Side-chain substitutions in a nanobody designed against Cas2

The target was the bacterial CRISPR-associated protein Cas2.

Target sequence: MANNLMISYDLNSPGQDYDAVISRIQSLGNWAKVHKSLWYVNSNYSAAQAADLVWGKMDRNDQLIVIDTTNNNANWYNLSDEVSGFIRQYWQR

Starting nanobody sequence: EVQLLESGGGEVQPGGSLRLSCAASGFTFSSYNMSWYRQAPGKQREWVSVIFRSGVTDYAESVKGRFTISRDNAKNTLYLQMSSLRAEDTAVYYCVRIYRGLPPNYPYNADYWGQGTLVTVKP

The predicted pose of the binder on its target:
């Protein structure tokens, strides 16, 4: 069944192809742009799958988090060790 | 030590098919995103396809619909099924391990490269 995904990013690389990132997010399902760098997507992908697909269009300097509110999980790329550790420590299952 | 050993290359007629294999050892294969890259004579290395540890796949536009990437984590093996081969697919094909946490589409994000296997599509 479809998942409620929230997708948030920072794009930090000069010359980055923002259109490719946005197009990939939109391809994940039925979407709404919540604000500048936050999207809602009703998607058949898990948070891990969606994160991988979006990350495949991003650069190493970018940050990404995908939150699946349907299944209470998240997957992220290139958040600091401090932030990553904090989320892991406190995330309620 | 990390090893990536490609096989299955060879000569084929246009429209033909080949299946490339990559035997991986020296690391926890299932924990890594894996890619195929290729390099045609006189060209830069070109990303072909990725399979993520999550199981999702992506392809360069030039091969989409013709190539299928897959993995067998029990056998530590990465595959590339190539069909409808064209002359422009002639290249050395490389099995590539992507550095954990980095995007797969850039050759500088790969931390290990196989020796390569040659695919020649005769005109």
């Amino acid at each position: 069944m479809a998942n409620n995904l929230m997708i948030s990013y920072d794009l930090n690389s000069p010359g980055q192809d923002y259109d490719a990132v946005i197009s990939r997010i939109q391809s994940l399902g039925n979407w709404a742009k919540v604000h500048k760098s936050l999207w809602y997507v009703n998607s058949n992908y898990s948070a891990a799958q969606a994160a991988d697909l979006v990350w495949g269009k991003m650069d190493r300097n970018d940050q990404l988090i995908v939150i699946d509110t349907t299944n209470n999980n998240a997957n992220w790329y290139n958040l600091s060790d401090e932030v990553s550790g904090f989320i892991r420590q406190y995330w309620q299952r | 030590e990390v090893q990536l050993l490609e096989s299955g290359g060879g000569e084929v007629q246009p429209g033909g098919s080949l299946r490339l294999s990559c035997a991986a050892s020296g690391f926890t294969f299932s924990s890594y995103n894996m890619s195929w890259y290729r390099q045609a004579p006189g060209k830069q290395r070109e990303w072909v396809s990725v399979i993520f540890r999550s199981g999702v796949t992506d392809y360069a536009e030039s091969v989409k619909g013709r190539f299928t990437i897959s993995r067998d984590n029990a056998k530590n093996t990465l595959y590339l099924q190539m069909s409808s081969l064209r002359a422009e697919d002639t290249a050395v094909y490389y099995c590539v391990r992507i550095y954990r946490g980095l995007p797969p589409n850039y050759p500088y994000n790969a931390d290990y490269w196989g020796q390569g296997t040659l695919v020649t599509v005769k005109p």

All structures and binding outcomes described here were computed, and none was measured in an experiment.

1. When N105Y was made in CDR3 (numbering is sequential along each chain), the nanobody was predicted to bind far worse than its parent, the starting design. Asn105 had formed a hydrogen bond to the backbone of target Gly56. The variant could not be placed reliably on Cas2, perhaps because a rigid aromatic ring fitted poorly against that backbone.

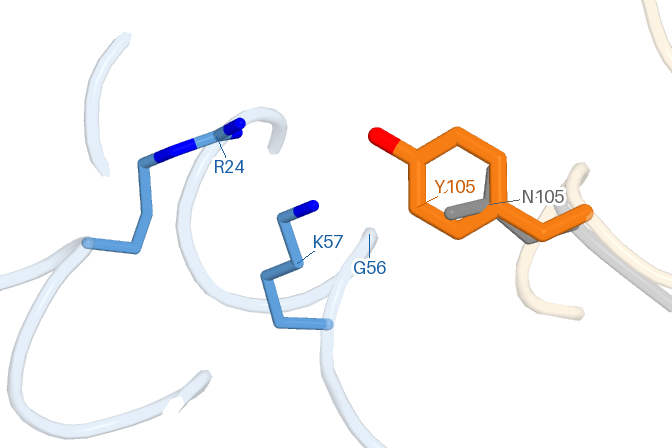
N105Y beside target Arg24, Gly56 and Lys57, with the old side chain in gray, the new one in orange and target residues in blue. Here and below, any dashes link polar atoms that lie close in one sampled model; some don't hold up in repeat predictions, and the text doesn't count them.

2. Versus the parent, the F52L variant was predicted to be much the weaker binder. Phe52, in CDR2, had rested against target Asp52, and with leucine no dependable binding geometry emerged. Leucine is also hydrophobic, so the size or flat face of the ring may have mattered.

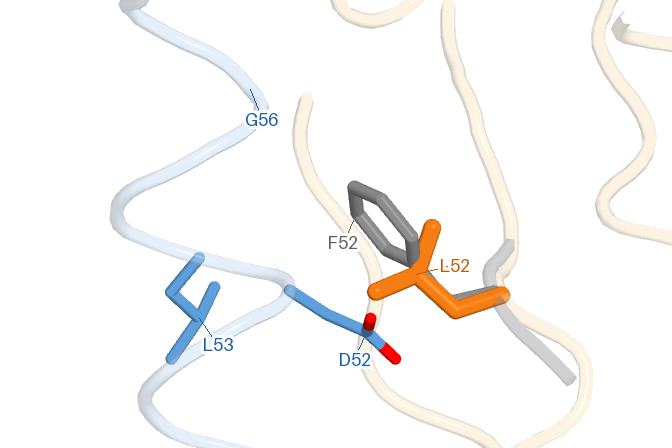
F52L laid onto the parent's pose, with target Asp52, Leu53 and Gly56.

3. For the N109P variant, predicted affinity fell sharply. Asn109 of CDR3 had been hydrogen-bonded to target Arg60, whereas the variant's position on Cas2 was uncertain. Proline has no polar side chain and restricts the backbone, and either property could have been responsible.

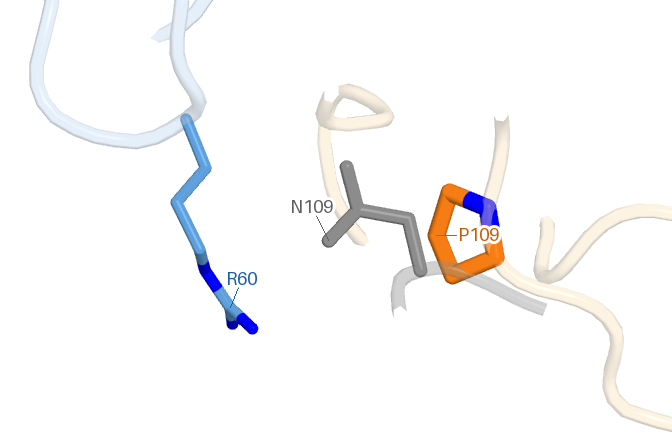
N109P with target Arg60.

4. With N105D, the nanobody was expected to bind far worse. Its modelled complex was too doubtful to show what replaced the bond to target Gly56. Aspartate resembles asparagine in shape but is negative and cannot donate a hydrogen bond, which plausibly made it a poor neighbour for backbone carbonyl oxygens.

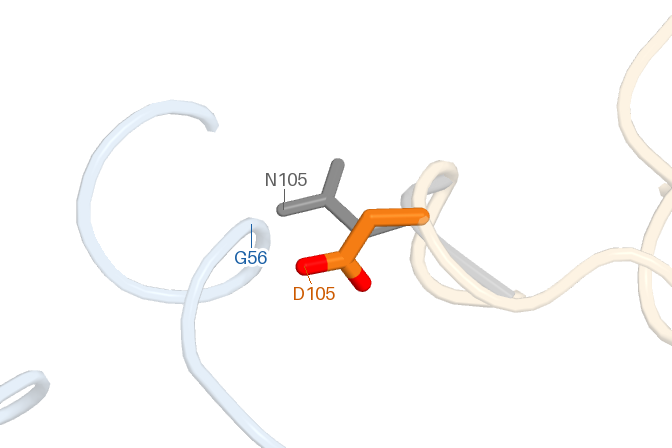
N105D with target Gly56.

5. Compared with the parent, N109Q was computed to be a far weaker binder. Glutamine retained the amide group that Asn109 had offered to target Arg60, yet no convincing complex resulted. One extra methylene may have moved the amide out of position or disturbed the loop.

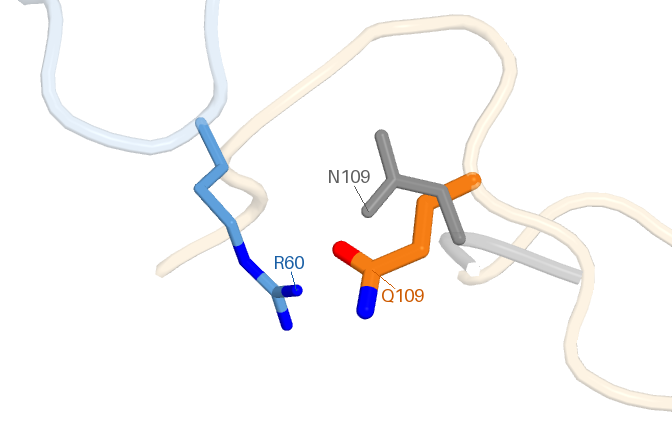
N109Q superimposed on the parent's pose, with target Arg60.

6. For S54L, modelled affinity dropped steeply. Ser54 of CDR2 had lain against target Ala48 and Gln49 and formed a hydrogen bond to target Asp52, all helical residues. The variant had no well-defined placement. Leucine removed the hydroxyl and added bulk, probably where the helix left little room.

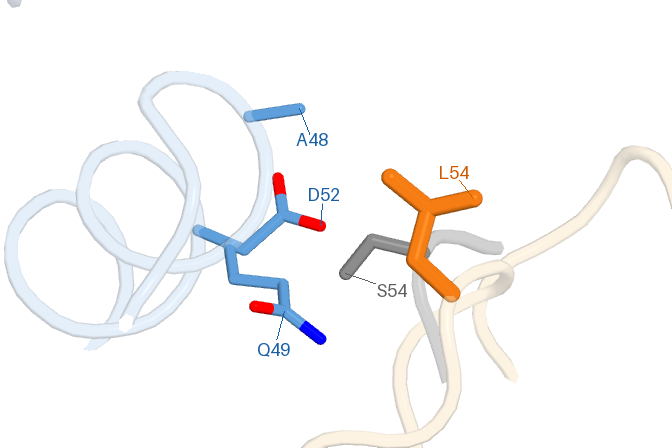
S54L with target Ala48, Gln49 and Asp52.

7. When F52K was introduced, predicted binding became far worse. Lysine might in principle have paired with target Asp52, against which the binder's ring had packed, but no trustworthy arrangement was found. A flexible, charged chain was apparently no substitute for the aromatic surface.

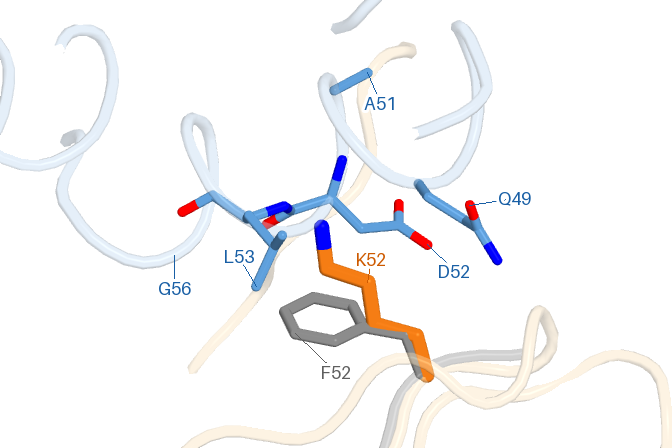
F52K laid onto the parent's pose, with target residues including Asp52, Leu53 and Gly56.

8. Versus the parent, the L102Y variant was predicted to be about as good a binder. Leucine and tyrosine at this CDR3 position both leaned on target Arg60. The contact seemed to need only a surface for the arginine to lie against, which either could supply. Leu102 was retained.

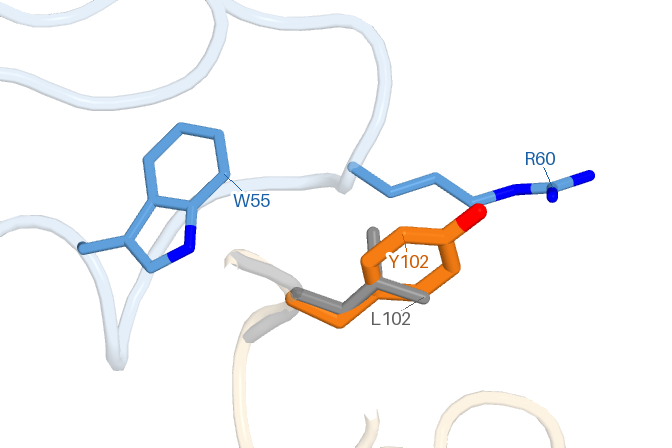
L102Y with target Trp55 and Arg60.

9. For N105R, computed affinity stayed roughly level. In place of the hydrogen bond to target Gly56, Arg105 bonded to the backbone of target Lys57 and packed against that residue. A flexible hydrogen-bond donor could apparently trade one backbone contact for another. The parent remained unchanged.

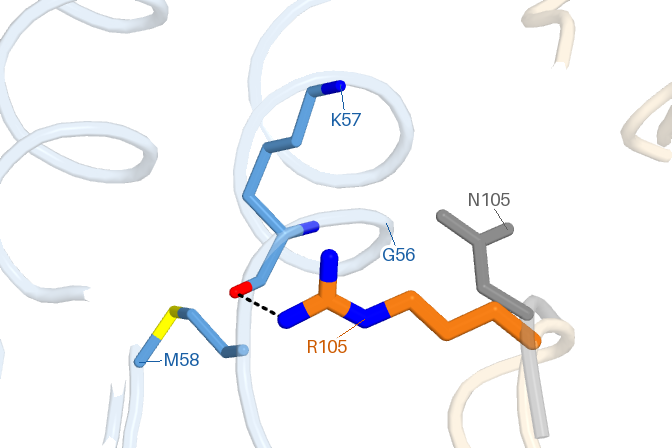
N105R with target Gly56, Lys57 and Met58.

10. With G101F, the nanobody was predicted to bind worse. Gly101 of CDR3 had made a hydrogen bond through its backbone to target Trp55, and the variant's contacts could not be assigned with confidence. Having no side chain, glycine may have allowed a close approach or a loop conformation that phenylalanine hindered.

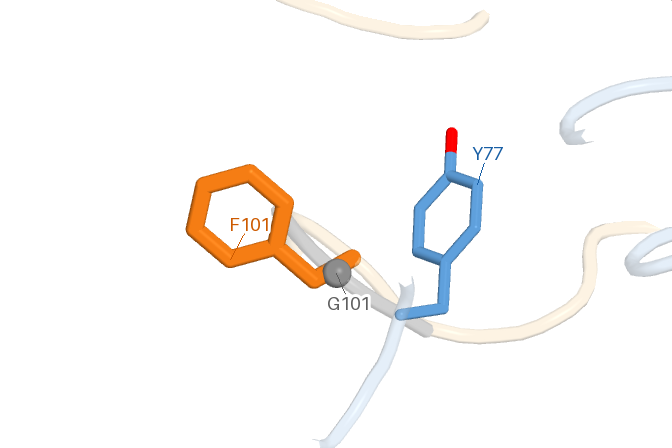
G101F with target Tyr77.

11. Against the parent, F52R was modelled as a much weaker binder. The ring's contact with target Asp52 gave way to an uncertain complex. Arginine has a planar end group and a charge complementary to aspartate, but neither seemed to replace the nonpolar face of phenylalanine.

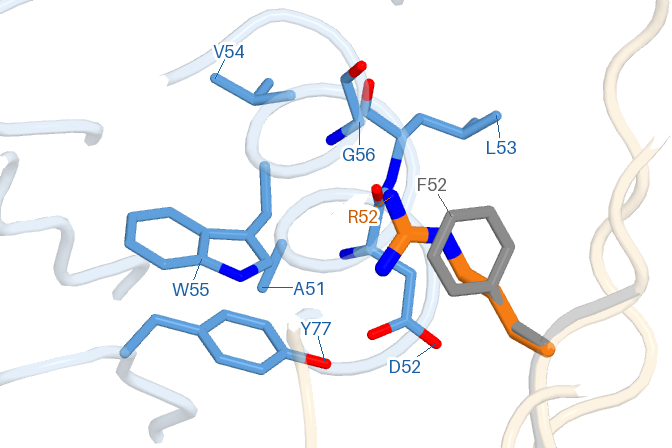
F52R superimposed on the parent's pose, with target residues including Asp52, Trp55, Gly56 and Tyr77.

12. For S54Y, expected affinity fell far below the parent's. No reliable structure showed tyrosine taking over the serine's contacts with target Ala48, Gln49 and Asp52. Tyrosine has a hydroxyl, but holds it at the far end of a large ring. Together with S54L, this suggested a site suited to a small residue.

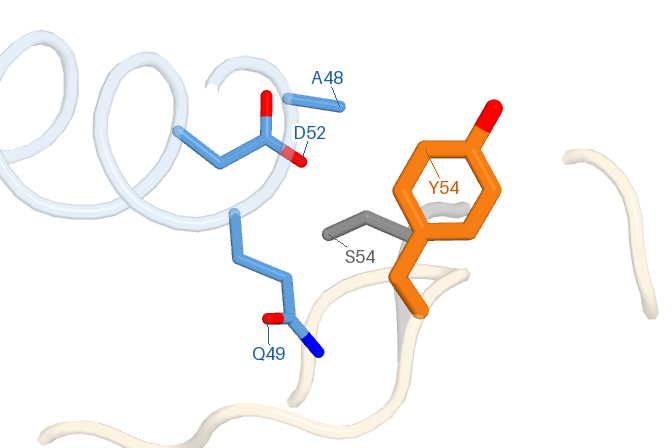
S54Y with target Ala48, Gln49 and Asp52.

13. When N33H was made in CDR1, the nanobody was predicted to bind better. Asn33 had only grazed Tyr77, on a target strand, whereas His33 formed a hydrogen bond to it. Binder Phe52 also gained packing against target Gly56, and binder Ser54 gained a backbone hydrogen bond to target Asp52. The longer reach of histidine probably closed a gap and may have helped seat CDR2. This variant became the parent.

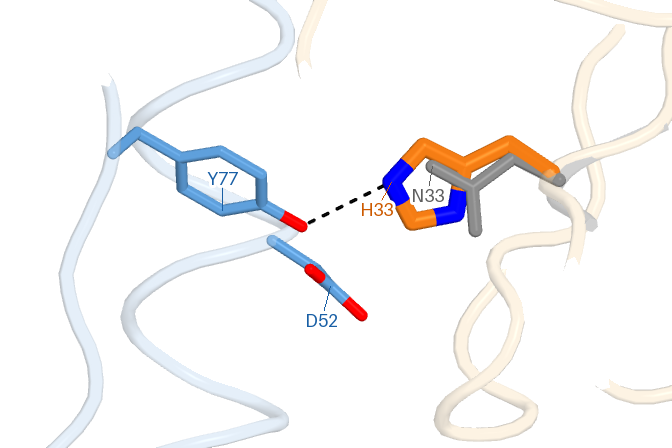
N33H with target Asp52 and Tyr77.

14. Versus the new parent, F52L was predicted to be a far weaker binder. The binder's Phe52 now contacted both Asp52 and Gly56 of the target, and leucine again left the complex poorly defined. The bond gained by His33 apparently did not make the ring dispensable.

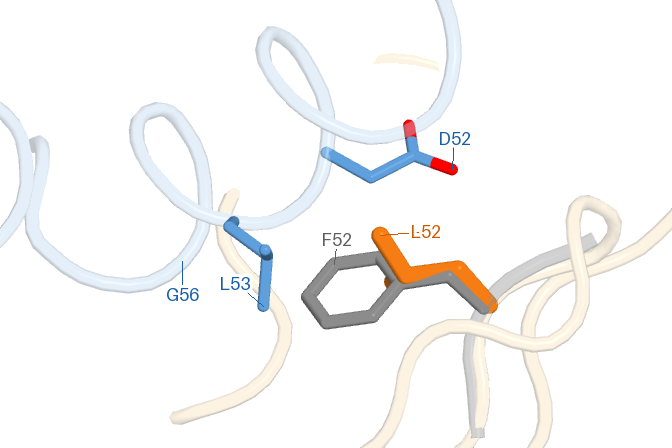
F52L laid onto the pose of the His33 parent, with target Asp52, Leu53 and Gly56.

15. For N105R in the His33 background, modelled affinity stayed about level. Arg105 lost the hydrogen bond to target Gly56 and this time merely brushed that residue and target Lys57. The bond therefore seemed not to be essential, and its loss alone was unlikely to explain the tyrosine and aspartate results. Asn105 was kept.

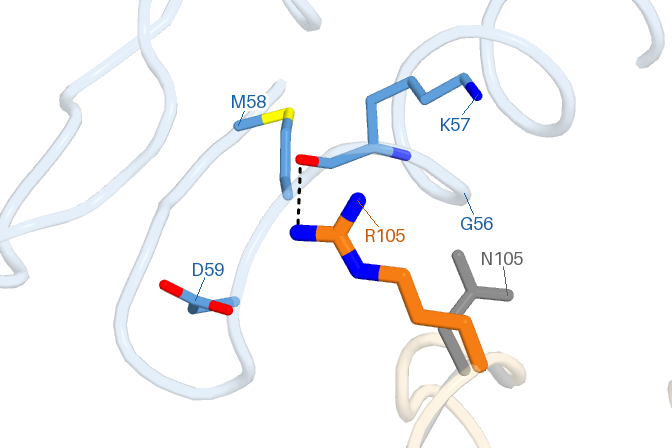
N105R with target Gly56, Lys57, Met58 and Asp59.

16. With Y106K in CDR3, the nanobody was expected to bind better. Tyr106 had both packed against and hydrogen-bonded to Asp59, in a target loop, while Lys106 scarcely reached it. The direct contacts thus did not explain the gain, although attraction between the opposite charges, which acts over a distance, may have contributed. Y106K was carried forward with N33H.

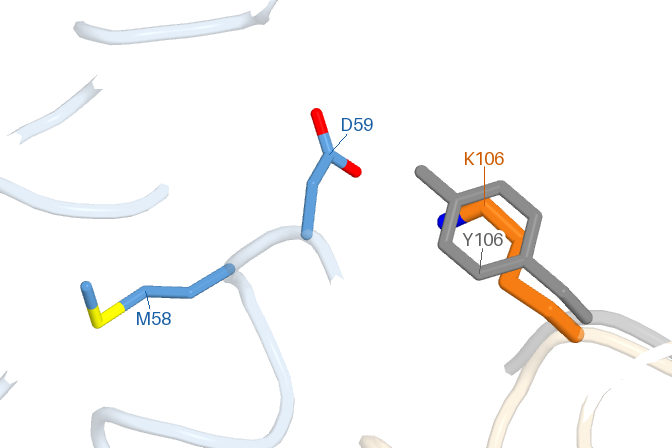
Y106K with target Met58 and Asp59.

17. Relative to that parent, the Y108E variant was computed to be the stronger binder. At this CDR3 position, tyrosine and glutamate each made only marginal contact with target Arg60, so no new bond accounted for the result. A negative charge near the arginine was one plausible benefit. Y108E joined the parent.

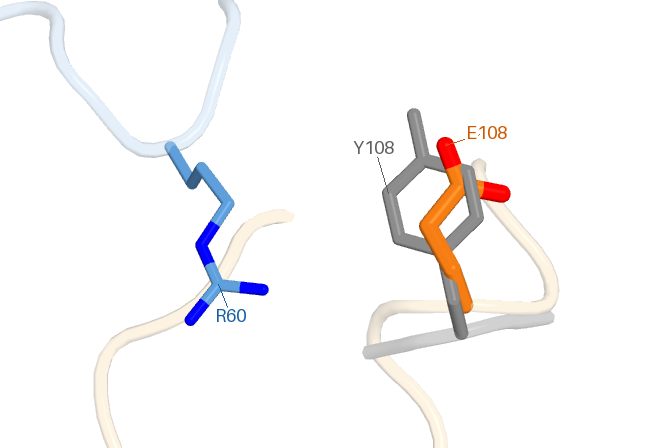
Y108E with target Arg60.

18. For N105R on the triple mutant, predicted affinity remained about the same. The hydrogen bond from Asn105 to target Gly56 was lost, and Arg105 lay close to the likewise positive target Lys57. Any repulsion appeared to be small or offset, and the mutation was not adopted.

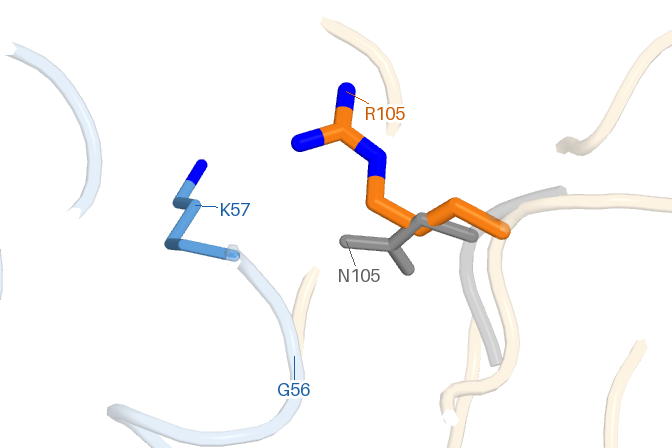
N105R with target Gly56 and Lys57.

The best design overall was N33H+Y106K+Y108E. It was predicted to bind far better than the starting nanobody, and its interface was modelled with confidence. In this complex, binder Lys106 formed a salt bridge with target Asp59, a pairing not seen when the lysine was first introduced.

Final nanobody sequence: EVQLLESGGGEVQPGGSLRLSCAASGFTFSSYHMSWYRQAPGKQREWVSVIFRSGVTDYAESVKGRFTISRDNAKNTLYLQMSSLRAEDTAVYYCVRIYRGLPPNKPENADYWGQGTLVTVKP

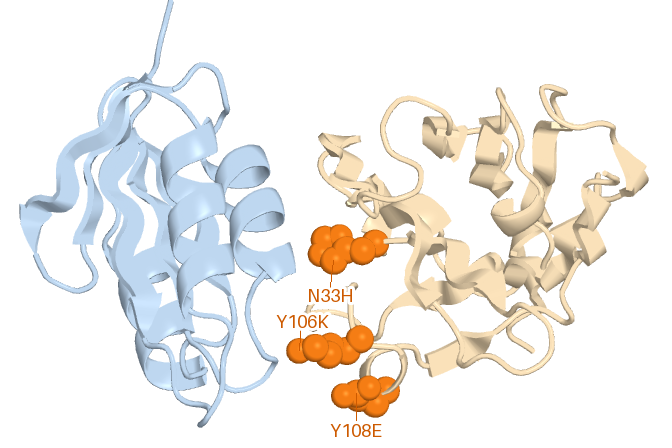
The whole final complex, with Cas2 in pale blue, the nanobody in pale orange and side chains that differ from the start as orange spheres.

On the helical part of the Cas2 site, the predictions favored a closely fitted CDR2. This meant phenylalanine at binder position 52, against target Asp52 and Gly56, and a small hydrogen-bonding serine at 54. Binder Val56 packed against target Tyr45, Gln49 and Leu53, and binder Asp58 formed salt bridges with target Arg24 and Lys57, although neither position was varied. In CDR1, histidine was preferred to asparagine at 33, where it reached target Tyr77.

In CDR3, the predictions favored keeping Gly101 beside target Trp55 and Asn109 beside target Arg60. The binder's untested Pro103 and Pro104 supplied packing along the stretch between those target residues. Charges complementary to the target loop were preferred to tyrosine, with lysine at 106 near target Asp59 and glutamate at 108 near target Arg60. Binder position 102 accepted leucine or tyrosine, and 105 accepted asparagine or arginine.

The binder substitutions to avoid, by the same predictions, were leucine or a positive residue at 52, bulky side chains at 54 or 101, tyrosine or aspartate at 105, and proline or glutamine at 109. Overall, the modelled target favored preserved shape at the close contacts, with a hydrogen-bonding partner for its Tyr77 and opposite charges facing its Asp59 and Arg60.